# A nanobody against an AAA domain-containing protein

The target is an AAA domain-containing protein from the Telluria group, or possibly one domain of it.

Target sequence: MAKAKKKSSEAAVFIYGPRGVGKTKNAEALMAHYGKSQALDYDHDTKPIPQDAIIFLLEPNPNFPRAIKFEDAMREAGLVE

Starting nanobody, numbered sequentially along the chain: QVQLVESGGGLVQPGGSLRLSCVASGFTISDYIMNWFRQAPGKEREFVAGVSPDGSRTYYADSVKGRFTVSRDDAKNTVYLQMNSLKPEDTGVYYCKRAPSGYAPYLWGQGTQVTVSS

Here is the predicted structure of the unmutated complex.
Amino acid sequence: MAKAKKKSSEAAVFIYGPRGVGKTKNAEALMAHYGKSQALDYDHDTKPIPQDAIIFLLEPNPNFPRAIKFEDAMREAGLVE
Amino acid sequence: QVQLVESGGGLVQPGGSLRLSCVASGFTISDYIMNWFRQAPGKEREFVAGVSPDGSRTYYADSVKGRFTVSRDDAKNTVYLQMNSLKPEDTGVYYCKRAPSGYAPYLWGQGTQVTVSS
């Protein structure tokens, strides 16, 4: 079974939040927390989704039910209390 | 016990250099992303730098890029932050952080004070 474990470095991390909340400003810190090499804004035409990326969404999306709310990601990364 | 202990802080004039160390005990850093943060009085804690487990990817806040270098020596279980061309704006308490991995939660050190002043 080739999928016995999941590490954050092996799948894209989806983070959602409205425009202007600080996604781009904090991208380097979030990449350093999740172990990702790039941060991209979601584009419905994006194919395939890079596994080494943080993908920013503007709002919750049913296609990505495990997406993390921006405020929660910031707290997990130690950028806010 | 699992802990991170920072050292190497101090008082330095603008333009000077310091090298911070973060020694881990109770675990080995080899599997973890290791990050540096800082906090100035009255300000929010901010990300400074990070290094991937194999050392191949480094991360830097824009404010320190080109001046600071993060590195790791897994044989000594230690992470370093070489800080060059220091500015008064770099003043603060510097913290080492183990990023979470698998079931292991993140871990903070206790901090070391860096003061850049004439």

All structures here come from models, and all effects on binding are predicted by scoring them rather than measured.

## CDR3 and CDR1

The first mutant combines p.Pro100Leu and p.Gly102Asp in the nanobody's CDR3, and it ranks worse than the starting template. Pro100 packs against target His33; leucine keeps that contact and also reaches target Glu76. Gly102 has no steady partner, and aspartate only grazes target Lys7. The added contacts may not repay the loss of proline's rigidity or glycine's freedom to turn. Neither mutation is kept.

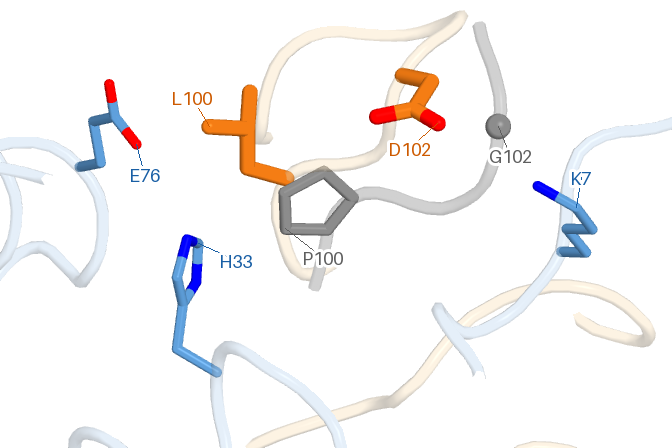
The p.Pro100Leu and p.Gly102Asp sites with target Lys7, His33 and Glu76, showing old side chains in gray, new ones in orange and target residues in blue. The close-ups each come from a single predicted structure, whose polar contacts are dashed; the description keeps to bonds found in a majority of the models.

With p.Asp31Asn in CDR1 and p.Tyr103Arg in CDR3, the ranking is about the same. Both mutations make the nanobody more positive, but neither position holds a steady contact with the target before or after. The template stays.

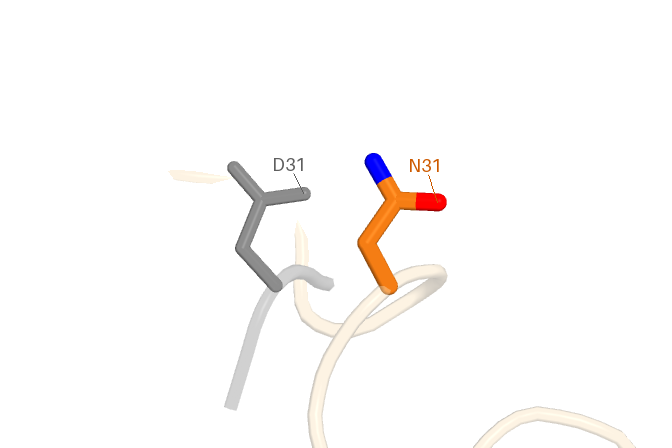
The p.Asp31Asn site, with no target residue close enough to be drawn.

## The face around the target's Glu28–Tyr34 helix

A mutant carrying p.Arg57Lys, p.Tyr59Leu, p.Pro100Lys and p.Tyr106Phe is a far poorer predicted binder. In the template's CDR2, Arg57 forms a salt bridge with target Glu28 and a hydrogen bond to the backbone of target Ser37. Tyr59 lies against the target's Glu28, Met31 and Ala32 and bonds to its Lys36 backbone. Lysine offers fewer hydrogen-bonding directions than arginine, and leucine lacks both ring and hydroxyl. These losses are plausible causes, since Tyr106 only brushes target Glu76, but the mutant cannot be placed reliably and no cause is isolated.

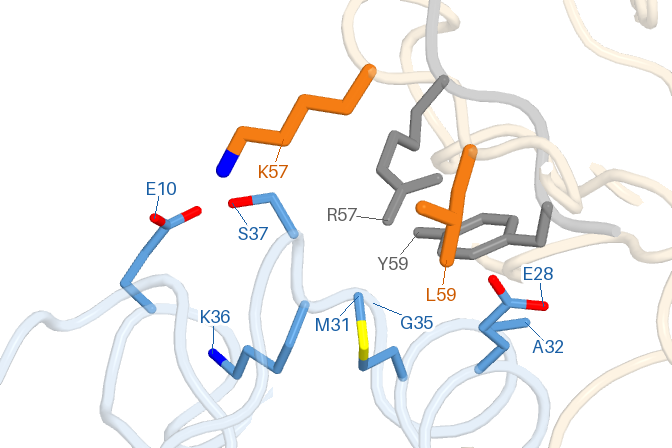
The p.Tyr59Leu and p.Arg57Lys sites with target Glu28, Met31, Ala32, Lys36 and Ser37.

On its own, p.Arg57Tyr ranks far worse, and no trustworthy complex emerges. Arginine's long, positive side chain can serve both target Glu28 and the Ser37 backbone, whereas tyrosine is rigid and cannot form the salt bridge. This suggests that Arg57 helps anchor the nanobody.

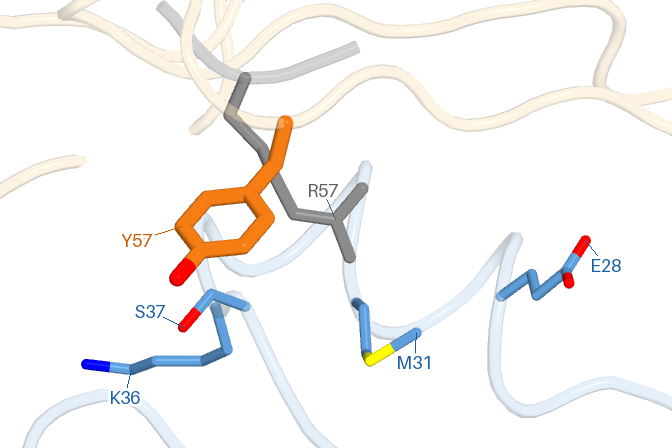
The p.Arg57Tyr site with target Glu28, Met31, Lys36 and Ser37.

The CDR3 pair p.Lys97Phe and p.Pro100Arg is far inferior by the score. Lys97 hydrogen-bonds to target His33 and to the backbone of target Ala77, linking two helices. A phenylalanine side chain can make neither bond. Proline's packing on target His33 is also at stake, and with the binding geometry uncertain, the two effects cannot be separated.

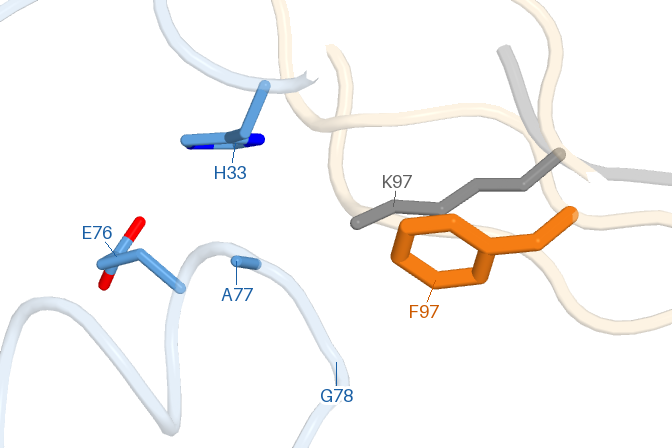
The p.Lys97Phe site with target His33, Glu76, Ala77 and Gly78.

Combining p.Tyr59Gln with p.Tyr106Asn gives a far poorer predicted binder. Both replace an aromatic ring with an amide, and the model finds no dependable arrangement. Tyr59 has more to lose, since it covers part of the target helix while Tyr106 merely skims target Glu76.

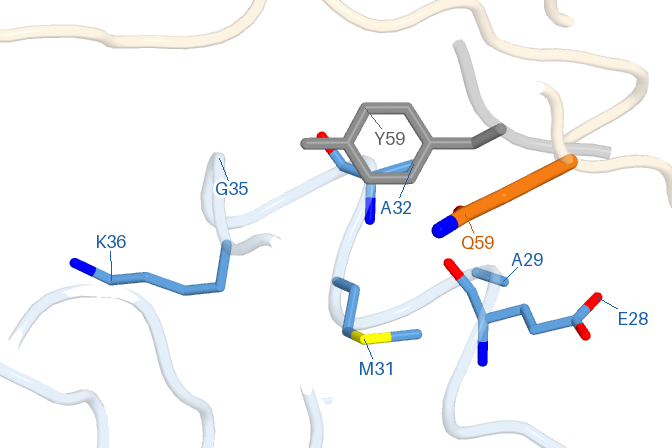
The p.Tyr59Gln site with target Glu28, Met31, Ala32 and Lys36.

The next mutant brings together p.Ile33Phe, p.Asn35Arg, p.Tyr59Phe and p.Tyr106Leu, and it ranks far worse. In CDR1, Ile33 rests lightly on the target from Ala32 to Gly35, and Asn35 bonds to the backbone of target Ala32. Larger residues could crowd this close approach. Phenylalanine at 59 keeps the ring but lacks the hydroxyl that presumably bonds to target Lys36. These remain inferences, as the mutant has no reliable placement. The starting design is still the template.

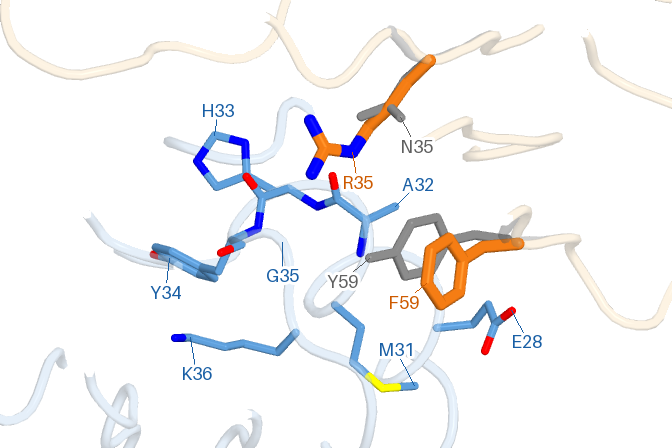
The p.Tyr59Phe and p.Asn35Arg sites, with the mutant laid onto the template's pose, beside target Glu28, Ala32, His33 and Lys36.

## CDR3 and the neighboring positions

The adjacent mutations p.Tyr103Arg and p.Ala104Gly produce a mutant that ranks better. Tyr103 has no steady contact, but Arg103 packs against target Ile68 and forms a salt bridge with target Glu76. Arginine suits such a site because it has a hydrocarbon stem and a charged tip. Nanobody Tyr106 also settles against Glu76.

Position 104 has no steady partner as either residue. Yet the same arginine makes no lasting contact in the earlier mutant that retains Ala104, so glycine may let the loop bend into reach. Both mutations enter the template.

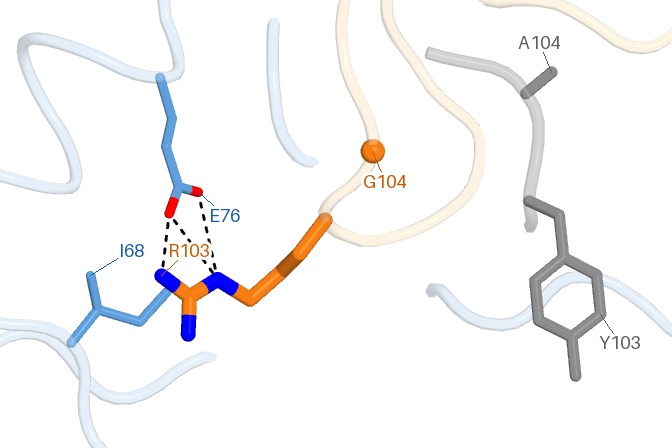
The p.Tyr103Arg and p.Ala104Gly sites, with the old binder laid onto the new pose, beside target Ile68 and Glu76.

Adding p.Ser30Asn, p.Tyr59Lys, p.Pro100Trp and p.Gly102Trp makes the design far inferior by the score. Ser30 has no steady contact, but lysine removes the Tyr59 ring from the target helix. Two bulky tryptophans also replace residues lying near target His33 and Ser8. Lost packing or crowding could be responsible; no convincing complex is available to distinguish them.

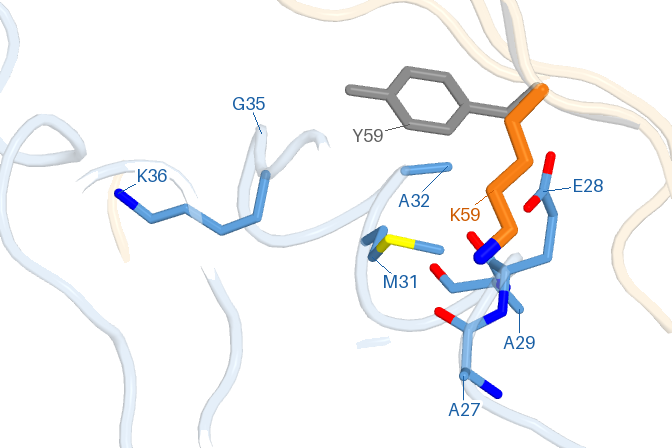
The p.Tyr59Lys site, with the mutant laid onto the template's pose, beside target Glu28, Met31, Ala32 and Lys36.

The single mutation p.Gly102Asn ranks worse. A glancing contact with target Ser8 gives way to an equally faint one with target Lys5, which explains little. This version of the loop may prefer glycine's flexibility, and the template keeps it.

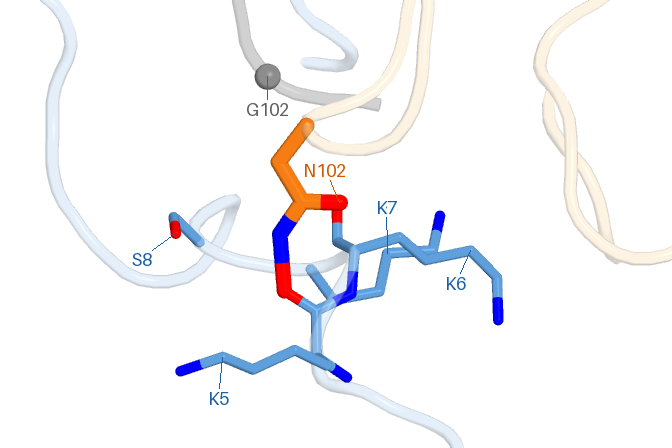
The p.Gly102Asn site, with the old binder laid onto the new pose, beside target Lys5, Lys6, Lys7 and Ser8.

Together, p.Asp31Asn and p.Lys97Tyr yield a far poorer predicted binder, whose position on the target is unresolved. The same change at 31 appears in an earlier neutral mutant, so suspicion falls on position 97. Tyrosine can donate a hydrogen bond, but its stiff ring probably cannot copy the way lysine bridges target His33 and Ala77.

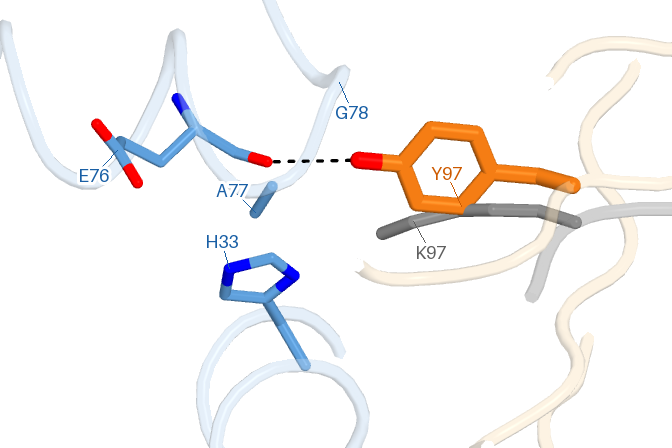
The p.Lys97Tyr site with target His33, Glu76, Ala77 and Gly78.

The mutant with p.Tyr32Asp, p.Pro100Tyr, p.Gly102Asn and p.Tyr106Asn is superior by the score. Asn106 trades tyrosine's packing on target Glu76 and Gly78 for a hydrogen bond to the Glu76 backbone, a task suited to a short amide. Tyr100 only grazes target His33, Asn102 loses glycine's faint touch on target Ser8, and position 32 still has no steady partner.

Elsewhere, nanobody Ala99 now packs on target His33, Asp31 forms a salt bridge with target Lys5, and framework Arg45 bonds to the backbone of target Gly78. Arg57 loses its bond to target Ser37. The nanobody seems to reseat slightly, and no single mutation can claim the gain. All four are carried forward, including the Asn102 that ranks worse when introduced alone.

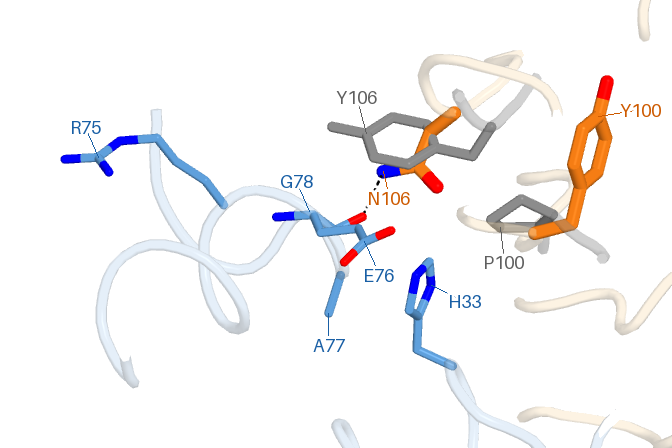
The p.Tyr106Asn and p.Pro100Tyr sites with target His33, Glu76, Ala77 and Gly78.

Introducing p.Ser101Ala leaves the ranking essentially unchanged. Serine has no steady contact, whereas alanine packs against target Ser8, Ser9 and Tyr34. Meanwhile, nanobody Asp31 loses its salt bridge with target Lys5. The gain and loss may offset each other, and the template retains serine.

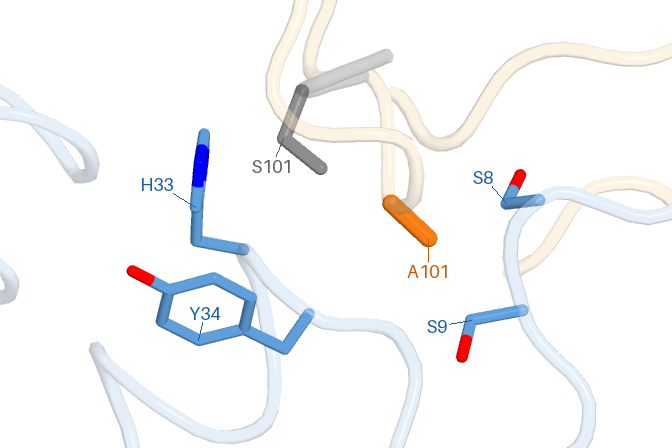
The p.Ser101Ala site, with the old binder laid onto the new pose, beside target Ser8, Ser9, His33 and Tyr34.

## The residues facing target Ala32 and His33

The CDR1 pair p.Ile33His and p.Asn35Gln ranks far worse and gives no credible binding arrangement. In the template, Asn35 both packs on target Ala32 and bonds to its backbone. Glutamine keeps the amide but adds a carbon, which could push it out of register. Histidine puts a polar ring where Ile33 lightly meets the helix end. Either change could spoil the fit.

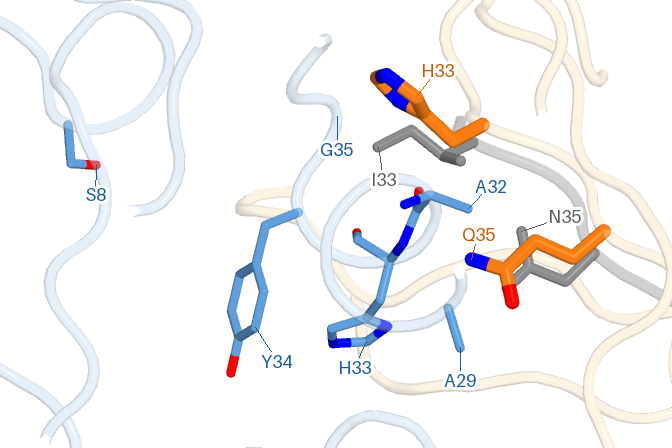
The p.Ile33His and p.Asn35Gln sites with target Ala32, His33, Tyr34 and Gly35.

With p.Asp31Tyr, p.Ile33Leu, p.Tyr100Lys and p.Ser101Ile, the mutant is far inferior by the score. It gives up the charge that pairs with target Lys5, alters the branching beside the target helix, replaces a ring that skims target His33 and adds bulk at 101. Because its placement is uncertain, the contacts cannot identify the cause.

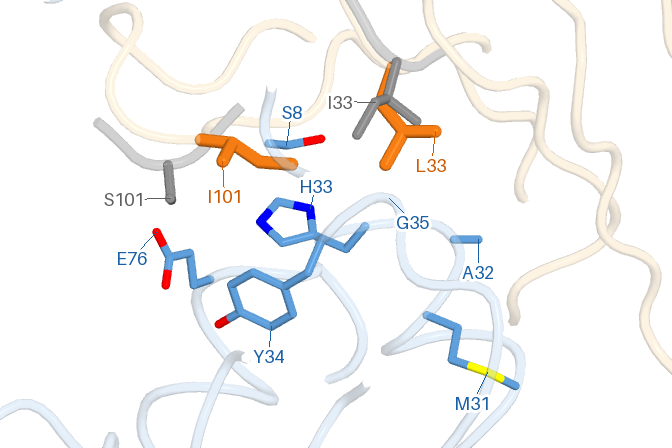
The p.Ile33Leu and p.Ser101Ile sites, with the mutant laid onto the template's pose, beside target Ser8, Ala32, His33 and Tyr34.

A far poorer predicted binder results from combining p.Ile33Val, p.Tyr59Met, p.Lys97Leu and p.Ala99Asn. Valine shortens the side chain at the helix end, and asparagine enlarges the one packed on target His33. Methionine and leucine cannot supply the side-chain hydrogen bonds of Tyr59 and Lys97. Several supports probably weaken at once, and the model settles on no reliable complex.

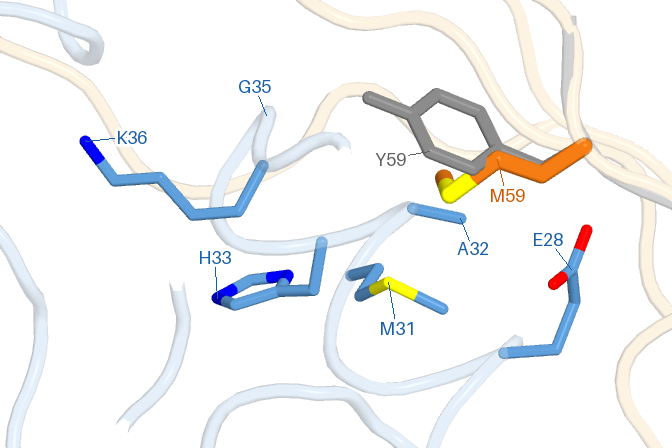
The p.Tyr59Met site, with the mutant laid onto the template's pose, beside target Glu28, Met31, Ala32 and Lys36.

Tested alone, p.Tyr59Gln ranks far worse, again without a dependable structure. This isolates a position altered in several earlier mutants. Glutamine can form hydrogen bonds, but it probably cannot cover target Glu28, Met31 and Ala32 while also reaching the Lys36 backbone. Tyr59 stays.

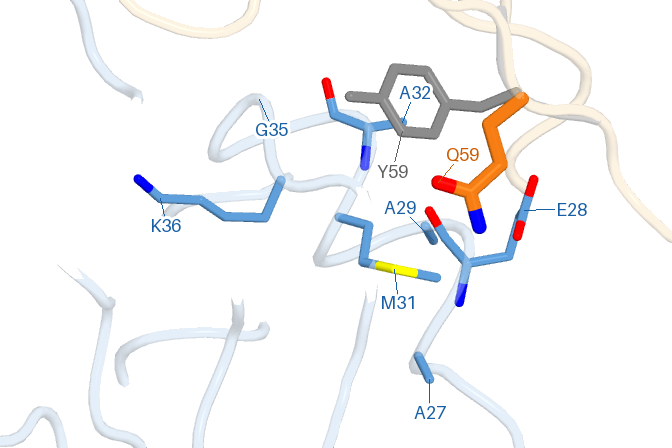
The p.Tyr59Gln site, with the mutant laid onto the template's pose, beside target Glu28, Met31, Ala32 and Lys36.

The single mutation p.Tyr100Lys gives a better predicted binder. Tyrosine's light touch on target His33 disappears, lysine finds no steady partner, and nanobody Asp31 loses its salt bridge with target Lys5. The contacts therefore do not explain the gain, although a flexible, charged residue may simply suit a position with so little packing. The earlier mutants containing Lys100 probably suffer from their other mutations. Lysine joins the template.

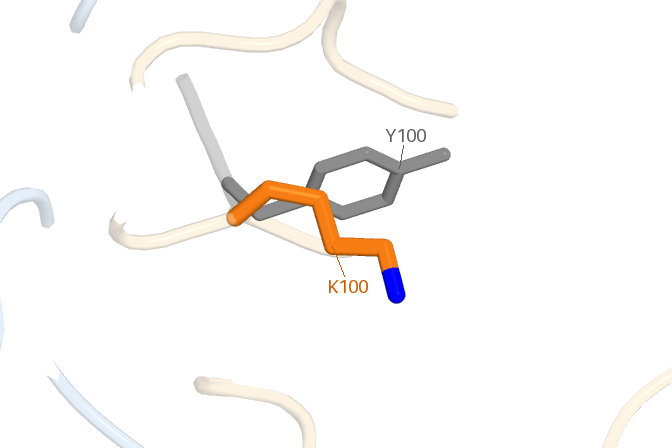
The p.Tyr100Lys site, with no target residue close enough to be drawn.

## What the target asks of a binder

This last template is the best design overall. It ranks far better than the start, and its interface is predicted with confidence. Relative to the starting nanobody, it carries p.Tyr32Asp, p.Pro100Lys, p.Gly102Asn, p.Tyr103Arg, p.Ala104Gly and p.Tyr106Asn.

Final sequence: QVQLVESGGGLVQPGGSLRLSCVASGFTISDDIMNWFRQAPGKEREFVAGVSPDGSRTYYADSVKGRFTVSRDDAKNTVYLQMNSLKPEDTGVYYCKRAKSNRGPNLWGQGTQVTVSS

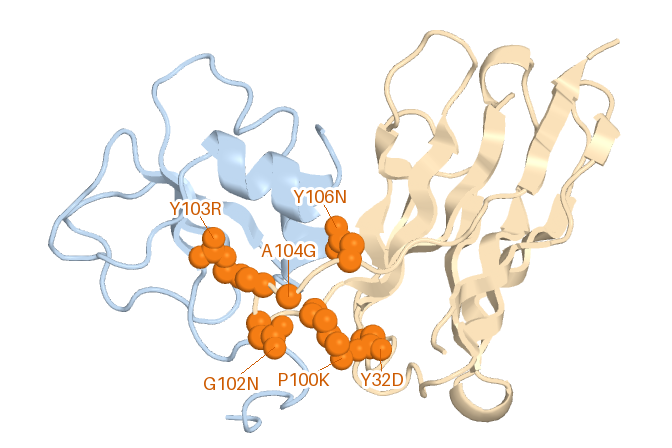
The final complex, with the target in pale blue, the binder in pale orange and side chains that differ from the start as orange spheres.

The predictions favor preserving the nanobody's grip on the target's Glu28–Tyr34 helix and the loop after it. Position 57 calls for arginine, which pairs with target Glu28 and, in the final model, again bonds to Ser37. Position 59 calls for tyrosine, offering both a broad ring and a hydrogen bond. Single mutations support these two choices. Combined mutants also point to a flexible, positive donor at 97 for target His33 and Ala77, a short amide at 35 for target Ala32, and isoleucine at 33 against target Tyr34 and Gly35.

The framework contributes too, though it is never mutated here. Phe47 and the Tyr60 backbone meet the same helix, while Phe37, Arg45 and Trp108 engage the target's tail from Gly78 to Glu81.

Most of the favored changes lie in CDR3. Around target Glu76, the predictions favor Arg103 for the salt bridge, accompanied by Gly104, and Asn106 for the backbone. Small Ala99 packs on target His33, and lysine is preferred to tyrosine at 100. They argue against replacing Arg57 or Tyr59, putting aromatic or nonpolar residues at 97, and enlarging 33 and 35 together. Contacts with the target's N-terminal loop come and go without tracking the ranking, so they appear a poor trade for any of these anchors.